Scientist: The target is a DUF3224 domain-containing protein: MGRGTTATGTFELTSFQPEAIDEAPGAALGRVVITKVFTGDLAGESTVHMSSVMDVEGAPAAYVAVERFTGELAGRKGSFVFLHCAPGTAGEELAIRVVAGTGTDELAGITGSLDITRTEDGGHTYVLDYILG

The starting minibinder is: SMKIKDILRLIGEIIRANKNASIDKIEELILEFLKEVSPPGNFKVERKGDSAMGYFRGEIAFYVEQDRGGKFIYYDLKLLIQ

Modelled complex:
């Protein structure tokens, strides 16, 4: 079995476009499109399609999203899709995985998982553990 | 000095404490708060109709809108790690 490889860097959100709100007692449901730019071993852009369960306290209580990245990974050109699942349960962490079968061009066959860390100054760093294969 | 995560949380609290206000009033309260807790120039707030986008040092940081029913929806975009 092939060994995993680690890619690191940063990203910034470049746009935030809420599309729909489904309001009812208990929770609101939102749909949001977010774009990002990645720097580092991932060099490119992405679009995030998020569905969320909101409360009035300023962050989604839970969300799922699909995110297409397009650009280069360690110099290899292509695109692939991340799946986000953040179920909102106390103690549960955000899980982000590469969706198998979505890699294109030099990234065909990619699988992996993504960890994101918010820095003290509000920036975002990532660690992608991946296999091409 | 106040960290950005606390600033963004407190903006959410300001909005919740003023749920019957207009978006104009909400914007005013946010700007007054930011003036009190952050150096000039760190934050910029851009208003578009019934919504406002907040930037911290040029990066998107928060978003607030008032929906058709008059309710406010607030996103802390620095907390929302995607």
């Amino acid at each position: 079995m092939g060994r995993g490889t680690t890619a690191t860097g940063t990203f910034e959100l470049t746009s935030f476009q809420p599309e729909a709100i489904d309001e009812a007692p208990g929770a609101a449901l939102g749909r949001v499109v977010i774009t990002k730019v990645f720097t580092g071993d991932l060099a490119g852009e992405s679009t995030v399609h998020m569905s969320s369960v909101m409360d009035v306290e300023g962050a989604p209580a839970a969300y799922v999203a699909v995110e297409r990245f397009t650009g280069e990974l360690a110099g290899r050109k292509g695109s692939f899709v991340f799946l986000h699942c953040a179920p909102g349960t106390a103690g549960e962490e955000l899980a982000i995985r590469v969706v198998a079968g979505t890699g294109t061009d030099e990234l065909a066959g990619i699988t992996g998982s993504l960890d994101i860390t918010r820095t003290e100054d509000g920036g975002h760093t990532y660690v992608l553990d991946y296999i091409l294969g | 000095s106040m960290k950005i995560k606390d600033i963004l949380r407190l903006i959410g609290e300001i909005i919740r404490a003023n749920k019957n206000a207009s978006i104009d009033k909400i914007e005013e309260l946010i700007l007054e708060f930011l003036k009190e807790v952050s150096p000039p120039g760190n934050f910029k707030v851009e208003r578009k109709g019934d919504s406002a986008m907040g930037y911290f040092r040029g990066e998107i940081a928060f978003y607030v809108e008032q929906d058709r029913g008059g309710k406010f929806i607030y996103y802390d975009l620095k907390l929302l790690i995607q």

Colleague: All structures and binding effects here are computed predictions, not measurements.

Scientist: In which direction does K78Y, in the binder's C-terminal loop, push binding?

Colleague: Upward, in the prediction. K78 lies against target G122 and hydrogen-bonds to its backbone. Y78 still touches G122, but also rests against target R118 and bonds to it through its own backbone. The broad ring probably suits the arginine's long side chain. This becomes the parent sequence, the running best on which trials are built and judged.

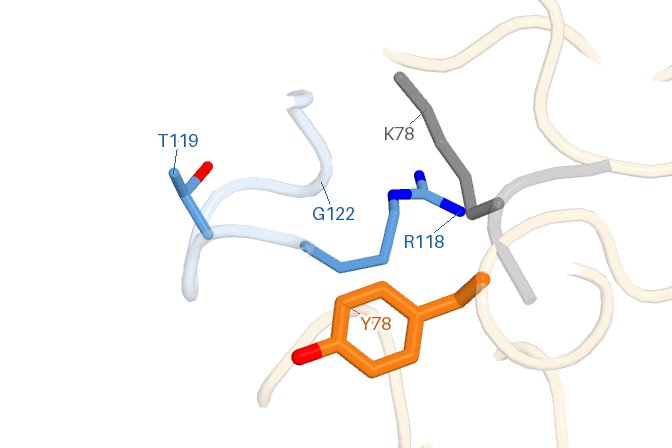
K78Y beside target R118, T119 and G122, with the old side chain gray, the new one orange and target residues blue. Each close-up shows one of several predicted models, with close polar atoms joined by dashes; a bond that most other predictions lack is treated as absent in the text.

Scientist: How would you describe the impact of D67L, in the binder's third strand?

Colleague: Strongly positive for predicted binding. D67 puts a negative charge beside target E23, whereas leucine fits against both I21 and E23 of the target. Trading repulsion for nonpolar contact is the likely benefit. L67 is carried forward.

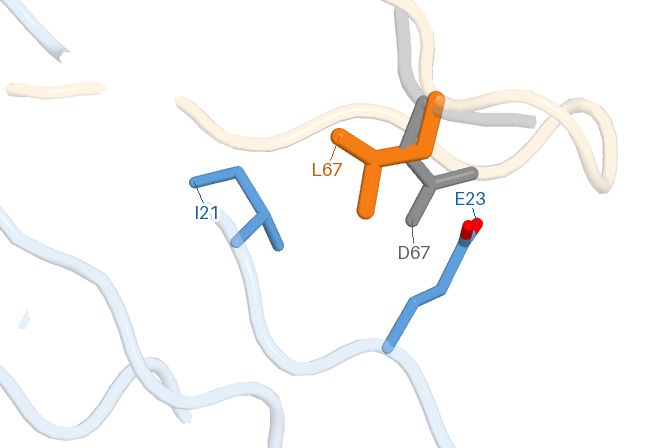
D67L with target I21 and E23.

Scientist: Do R68W and G69L, in the following loop, impair binding?

Colleague: Yes, modelled binding is impaired. W68 makes fuller contact with target E23 than arginine does, but L69 loses glycine's backbone hydrogen bond to E23 and finds no lasting partner. The loop may tolerate bulk poorly, though neither replacement can be blamed alone. Both are dropped.

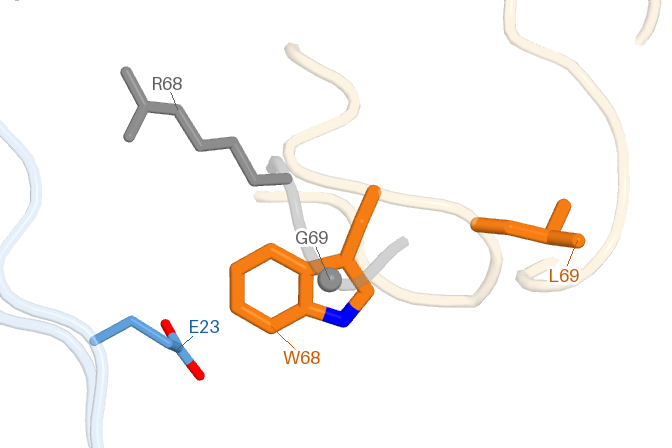
R68W and G69L near target E23.

Scientist: Which way does G69S, in that same loop, push binding?

Colleague: Nowhere; the prediction stays about level. Serine hydrogen-bonds to target E23, as the glycine backbone already does, so one bond seems to substitute for another. The parent sequence keeps G69.

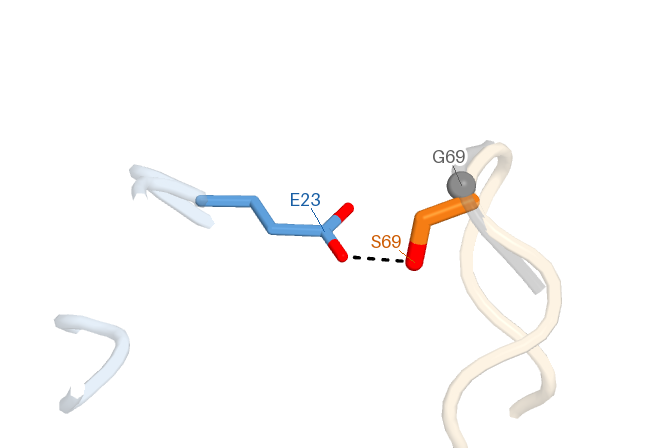
G69S next to target E23.

Scientist: What is the impact of L77A, in the C-terminal loop?

Colleague: Strongly negative, by the prediction. L77 leans on target F16 and makes a backbone hydrogen bond to target R118. Alanine loses both, only grazing target R118 and H124. A methyl group is probably too short to reach the ring and steady the loop, and L77 stays.

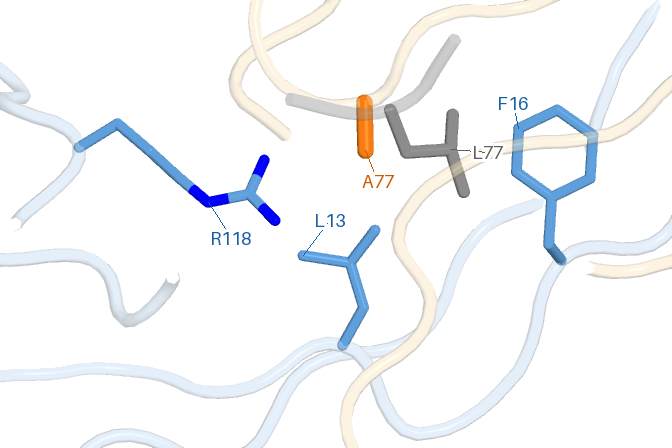
L77A among target L13, F16 and R118.

Scientist: Does E59D, in the third strand, impair binding?

Colleague: Yes, predicted binding falls sharply. E59 sits near target E12, a like charge, and aspartate keeps that charge on a shorter side chain. The variant cannot be placed reliably on the target, so contacts don't explain the drop. E59 is retained.

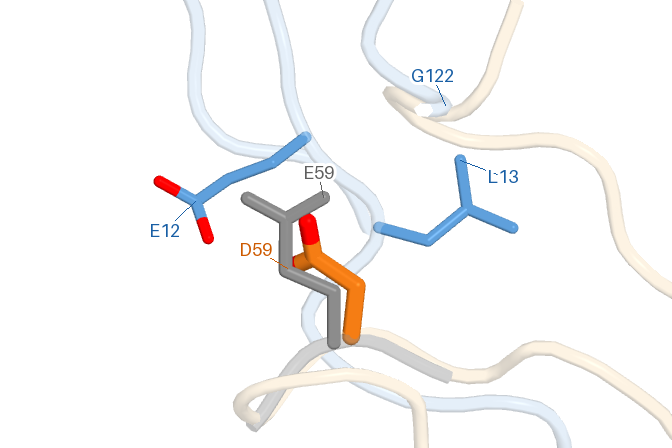
E59D, laid onto the earlier design's pose, near target E12, L13 and G122.

Scientist: In which direction do I60P, in the third strand, and L79E, in the C-terminal loop, move binding?

Colleague: Upward, as modelled. I60 touches target S15 and F16, while proline covers that strand from L13 through F16, and binder E59 gains a hydrogen bond to the target's L13 backbone. Position 79 hardly meets the target either way. A closer fit along the strand is plausible, but the replacements aren't tested separately. Both join the parent sequence.

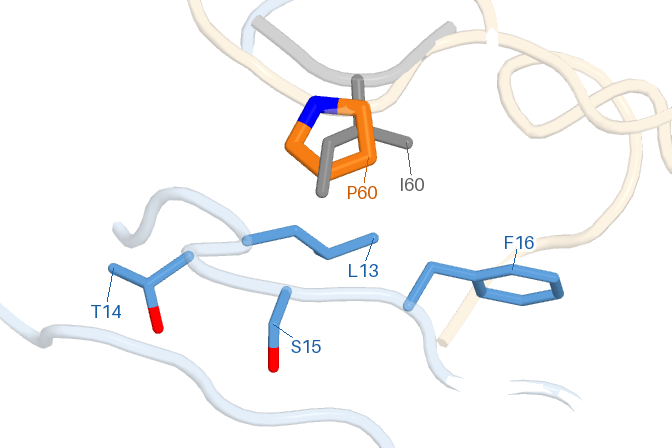
I60P along target L13, T14, S15 and F16.

Scientist: How would you describe the impact of Q82I, at the binder's C-terminus?

Colleague: Negligible, in the prediction. Both residues contact target I34 and Y63 and make a backbone bond to target K36. Isoleucine adds the target's nonpolar V48 and M50 but gives up a hydrogen bond to its H84. Gains and losses may cancel, and the parent sequence is unchanged.

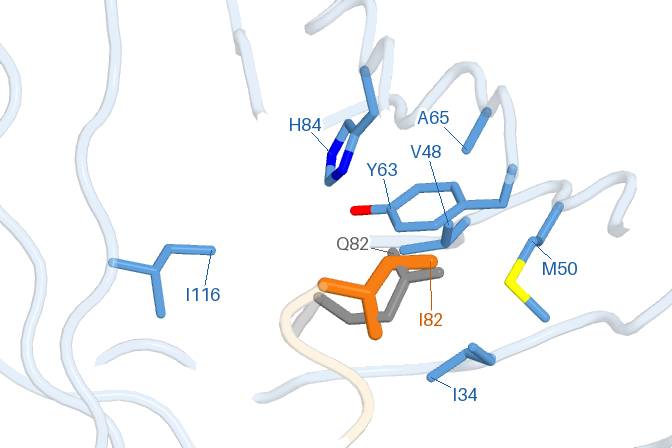
Q82I among target I34, V48, M50, Y63 and H84.

Scientist: Does combining I4L, in the first helix, with G69S and Q82I impair binding?

Colleague: No, it improves predicted binding. S69 hydrogen-bonds to target E23, which glycine only brushes in this parent sequence, and I82 again reaches target V48 and M50. Residue 4 stays at the fringe of target E120 to G122. G69S and Q82I are each neutral alone, and I4L isn't isolated, so no single replacement earns the credit. All three are carried forward.

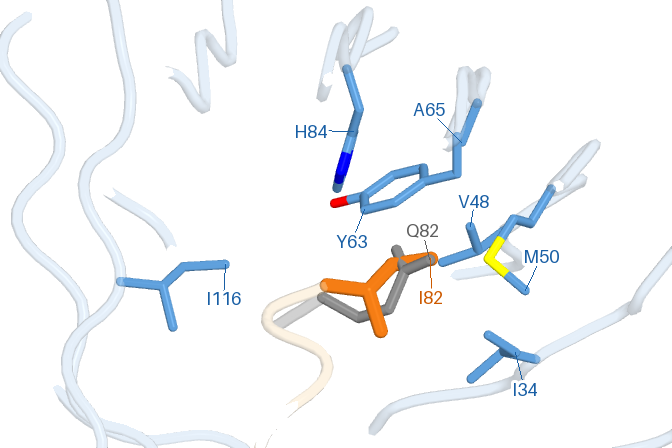
Q82I with target I34, V48, M50 and Y63.

Scientist: Which way does Y78R, in the C-terminal loop, push binding?

Colleague: Downward, as computed. Arginine keeps the backbone bond to target R118 and bonds to the backbone of target G122 instead of T119, but loses tyrosine's snug fit against R118 and G122. As with lysine, a flexible positive side chain seems a poorer neighbor for R118 than a ring. Y78 remains.

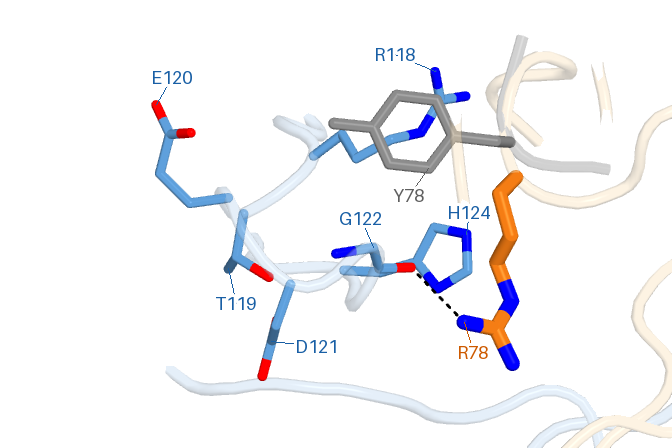
Y78R beside target R118, T119, G122 and H124.

Scientist: What is the impact of F72V, in the fourth strand, with E79P and L80R in the C-terminal loop?

Colleague: Very negative for modelled binding. L80 nestles against target M50 and Y63, whereas R80 turns to target L94 and I116 and forms a salt bridge with target D115. Positions 72 and 79 have little contact before or after. The binder's tail appears to rearrange, and the new salt bridge doesn't compensate. None of these is kept.

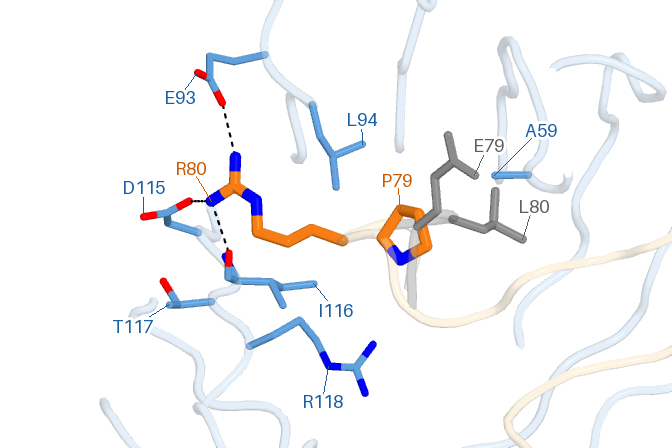
L80R and E79P near target L94, D115, I116 and R118, with the old binder laid onto the new pose.

Scientist: Do E59H, in the third strand, and the terminal I82H impair binding?

Colleague: Yes, binding is expected to weaken. H59 keeps the bond to the target's L13 backbone but loses the one to target H124. H82 leaves the target's I34, V48, M50 and Y63 for its L13 and H124, perhaps being too polar for that hydrophobic patch. Either loss could matter, and the parent sequence stands.

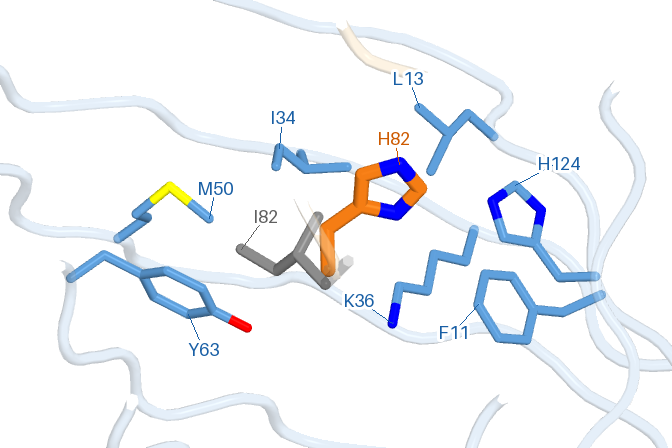
I82H among target L13, I34, K36, M50, Y63 and H124.

Scientist: In which direction does L80R alone push binding?

Colleague: Downward, the prediction says. Arginine loses leucine's contact with target M50 and only skims target Y63, while binder I82 slips off the target's V48 and Y63. A charge here seems to unsettle the tail's nonpolar contacts, so L80 stays.

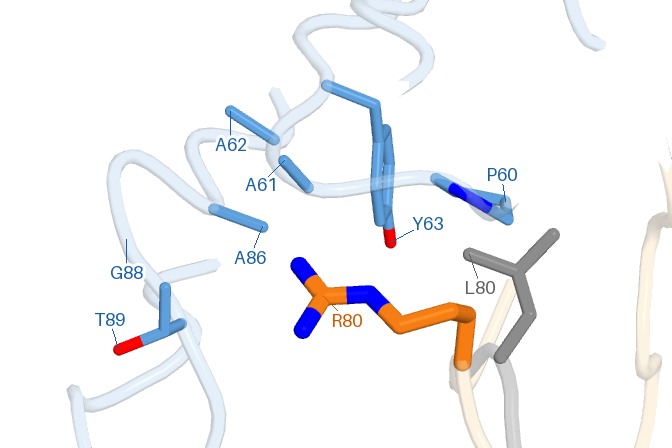
L80R near target P60, Y63 and T89.

Scientist: How would you describe the impact of Y63E and L67R, both in the binder's third strand?

Colleague: Heavily negative, as modelled. Binder Y63 lies on target F16 and P18, and L67 on target I21 and E23. Neither charged replacement holds any consistent contact, even though arginine could in principle pair with E23. Lost hydrophobic contact is the likely cause, with each position's share unknown. Both are discarded.

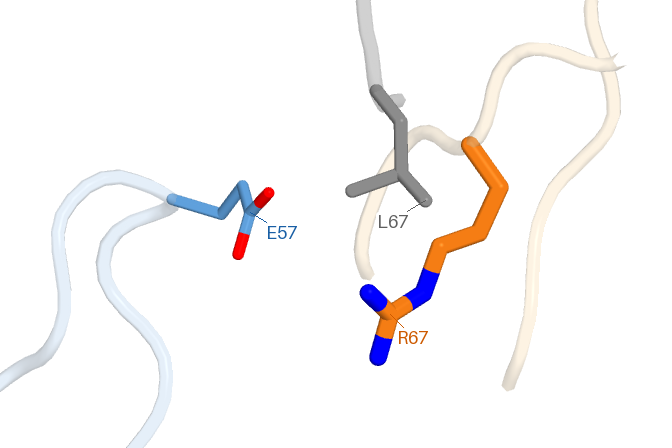
L67R and target E57, with the old binder laid onto the new pose.

Scientist: Do L67I, in that strand, and the terminal I82Q impair binding?

Colleague: Yes, computed binding declines. I67 keeps leucine's partners, target I21 and E23. Q82 loses the hydrophobic patch and the backbone bond to target K36, ending up loosely near target L94, I116 and R118. The contacts point toward position 82, but a cost from L67I can't be excluded. Neither is adopted.

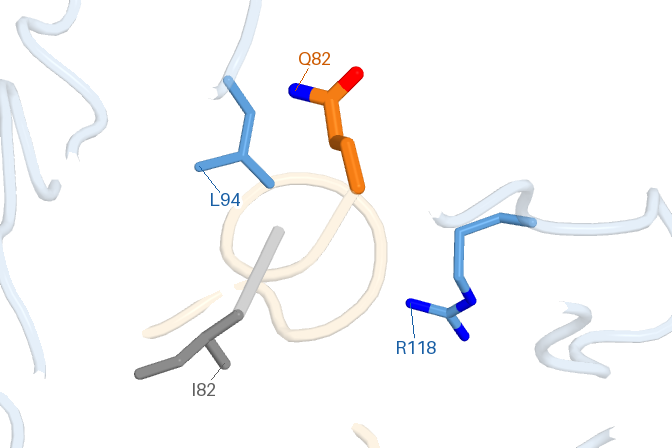
I82Q near target L94 and R118, with the old binder laid onto the new pose.

Scientist: Which way does E65Q, also in the third strand, move binding?

Colleague: Nowhere; predicted binding stays put. Both side chains make only glancing contact with target I21, so the charge probably matters little here. The parent sequence keeps E65.

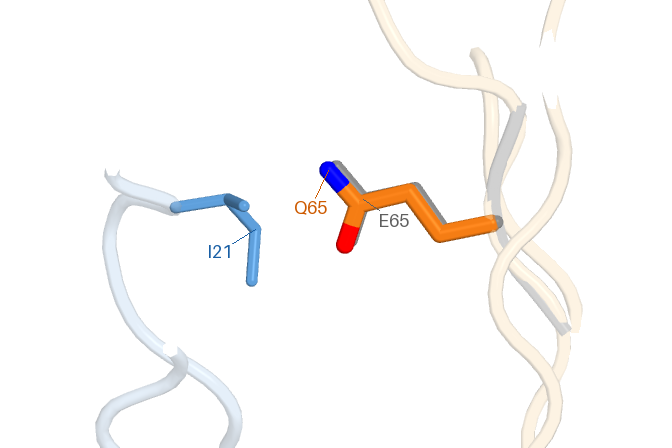
E65Q beside target I21.

Scientist: What is the impact of F56Y in the second strand, Y74D in the fourth and I82K at the terminus?

Colleague: Negative, by the prediction. Position 56 loses a faint contact with target D121, and D74 preserves the backbone pairing with target G58. K82 abandons the hydrophobic patch for target I116 and H124, while binder Y78 loses its hydrogen bonds to target R118 and T119. Lysine is probably costly to bury in that patch, though its effect isn't isolated. All three are dropped.

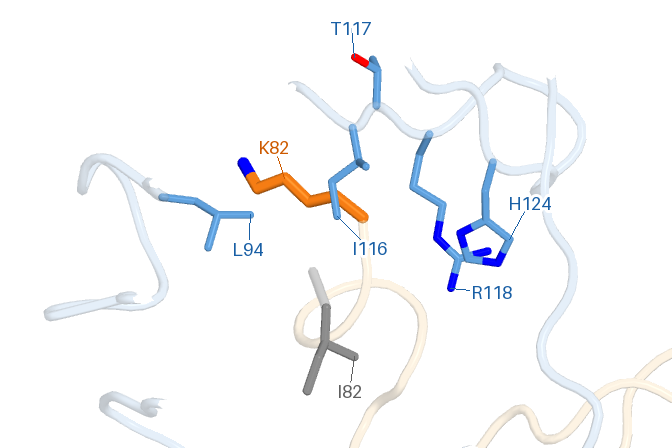
I82K near target I116, R118 and H124, with the old binder laid onto the new pose.

Scientist: Which design is best overall?

Colleague: The one carrying I4L, I60P, D67L, G69S, K78Y, L79E and Q82I. It has a confidently modelled interface and is predicted to bind far better than the start: SMKLKDILRLIGEIIRANKNASIDKIEELILEFLKEVSPPGNFKVERKGDSAMGYFRGEPAFYVEQLRSGKFIYYDLYELII

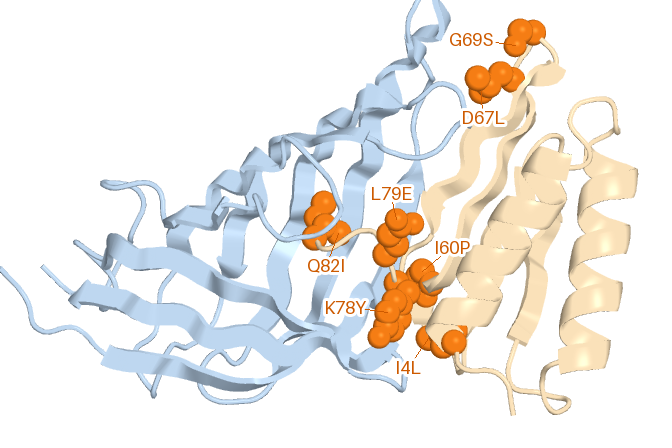
The final complex, with the target pale blue, the binder pale orange and side chains that differ from the start as orange spheres.

Scientist: What does this target want from a binder?

Colleague: The predictions favor hydrophobic cover for its strands. Binder M53, P60, Y63, Y75 and L77 surround target F16, L67 sits by target I21 and E23, and L80 and I82 meet the patch around target M50 and Y63. They also favor an aromatic ring at binder position 78 against target R118, glutamate at 59 bonding to target L13 and H124, and a small residue at 69 able to bond to target E23.

They disfavor shortening binder residues 59 or 77, an acid at 67, and positive charge at 78 or 80. Less certainly, since the evidence comes from combined replacements, they argue against bulk at 68 and 69, charge at 63, and polar residues in place of I82.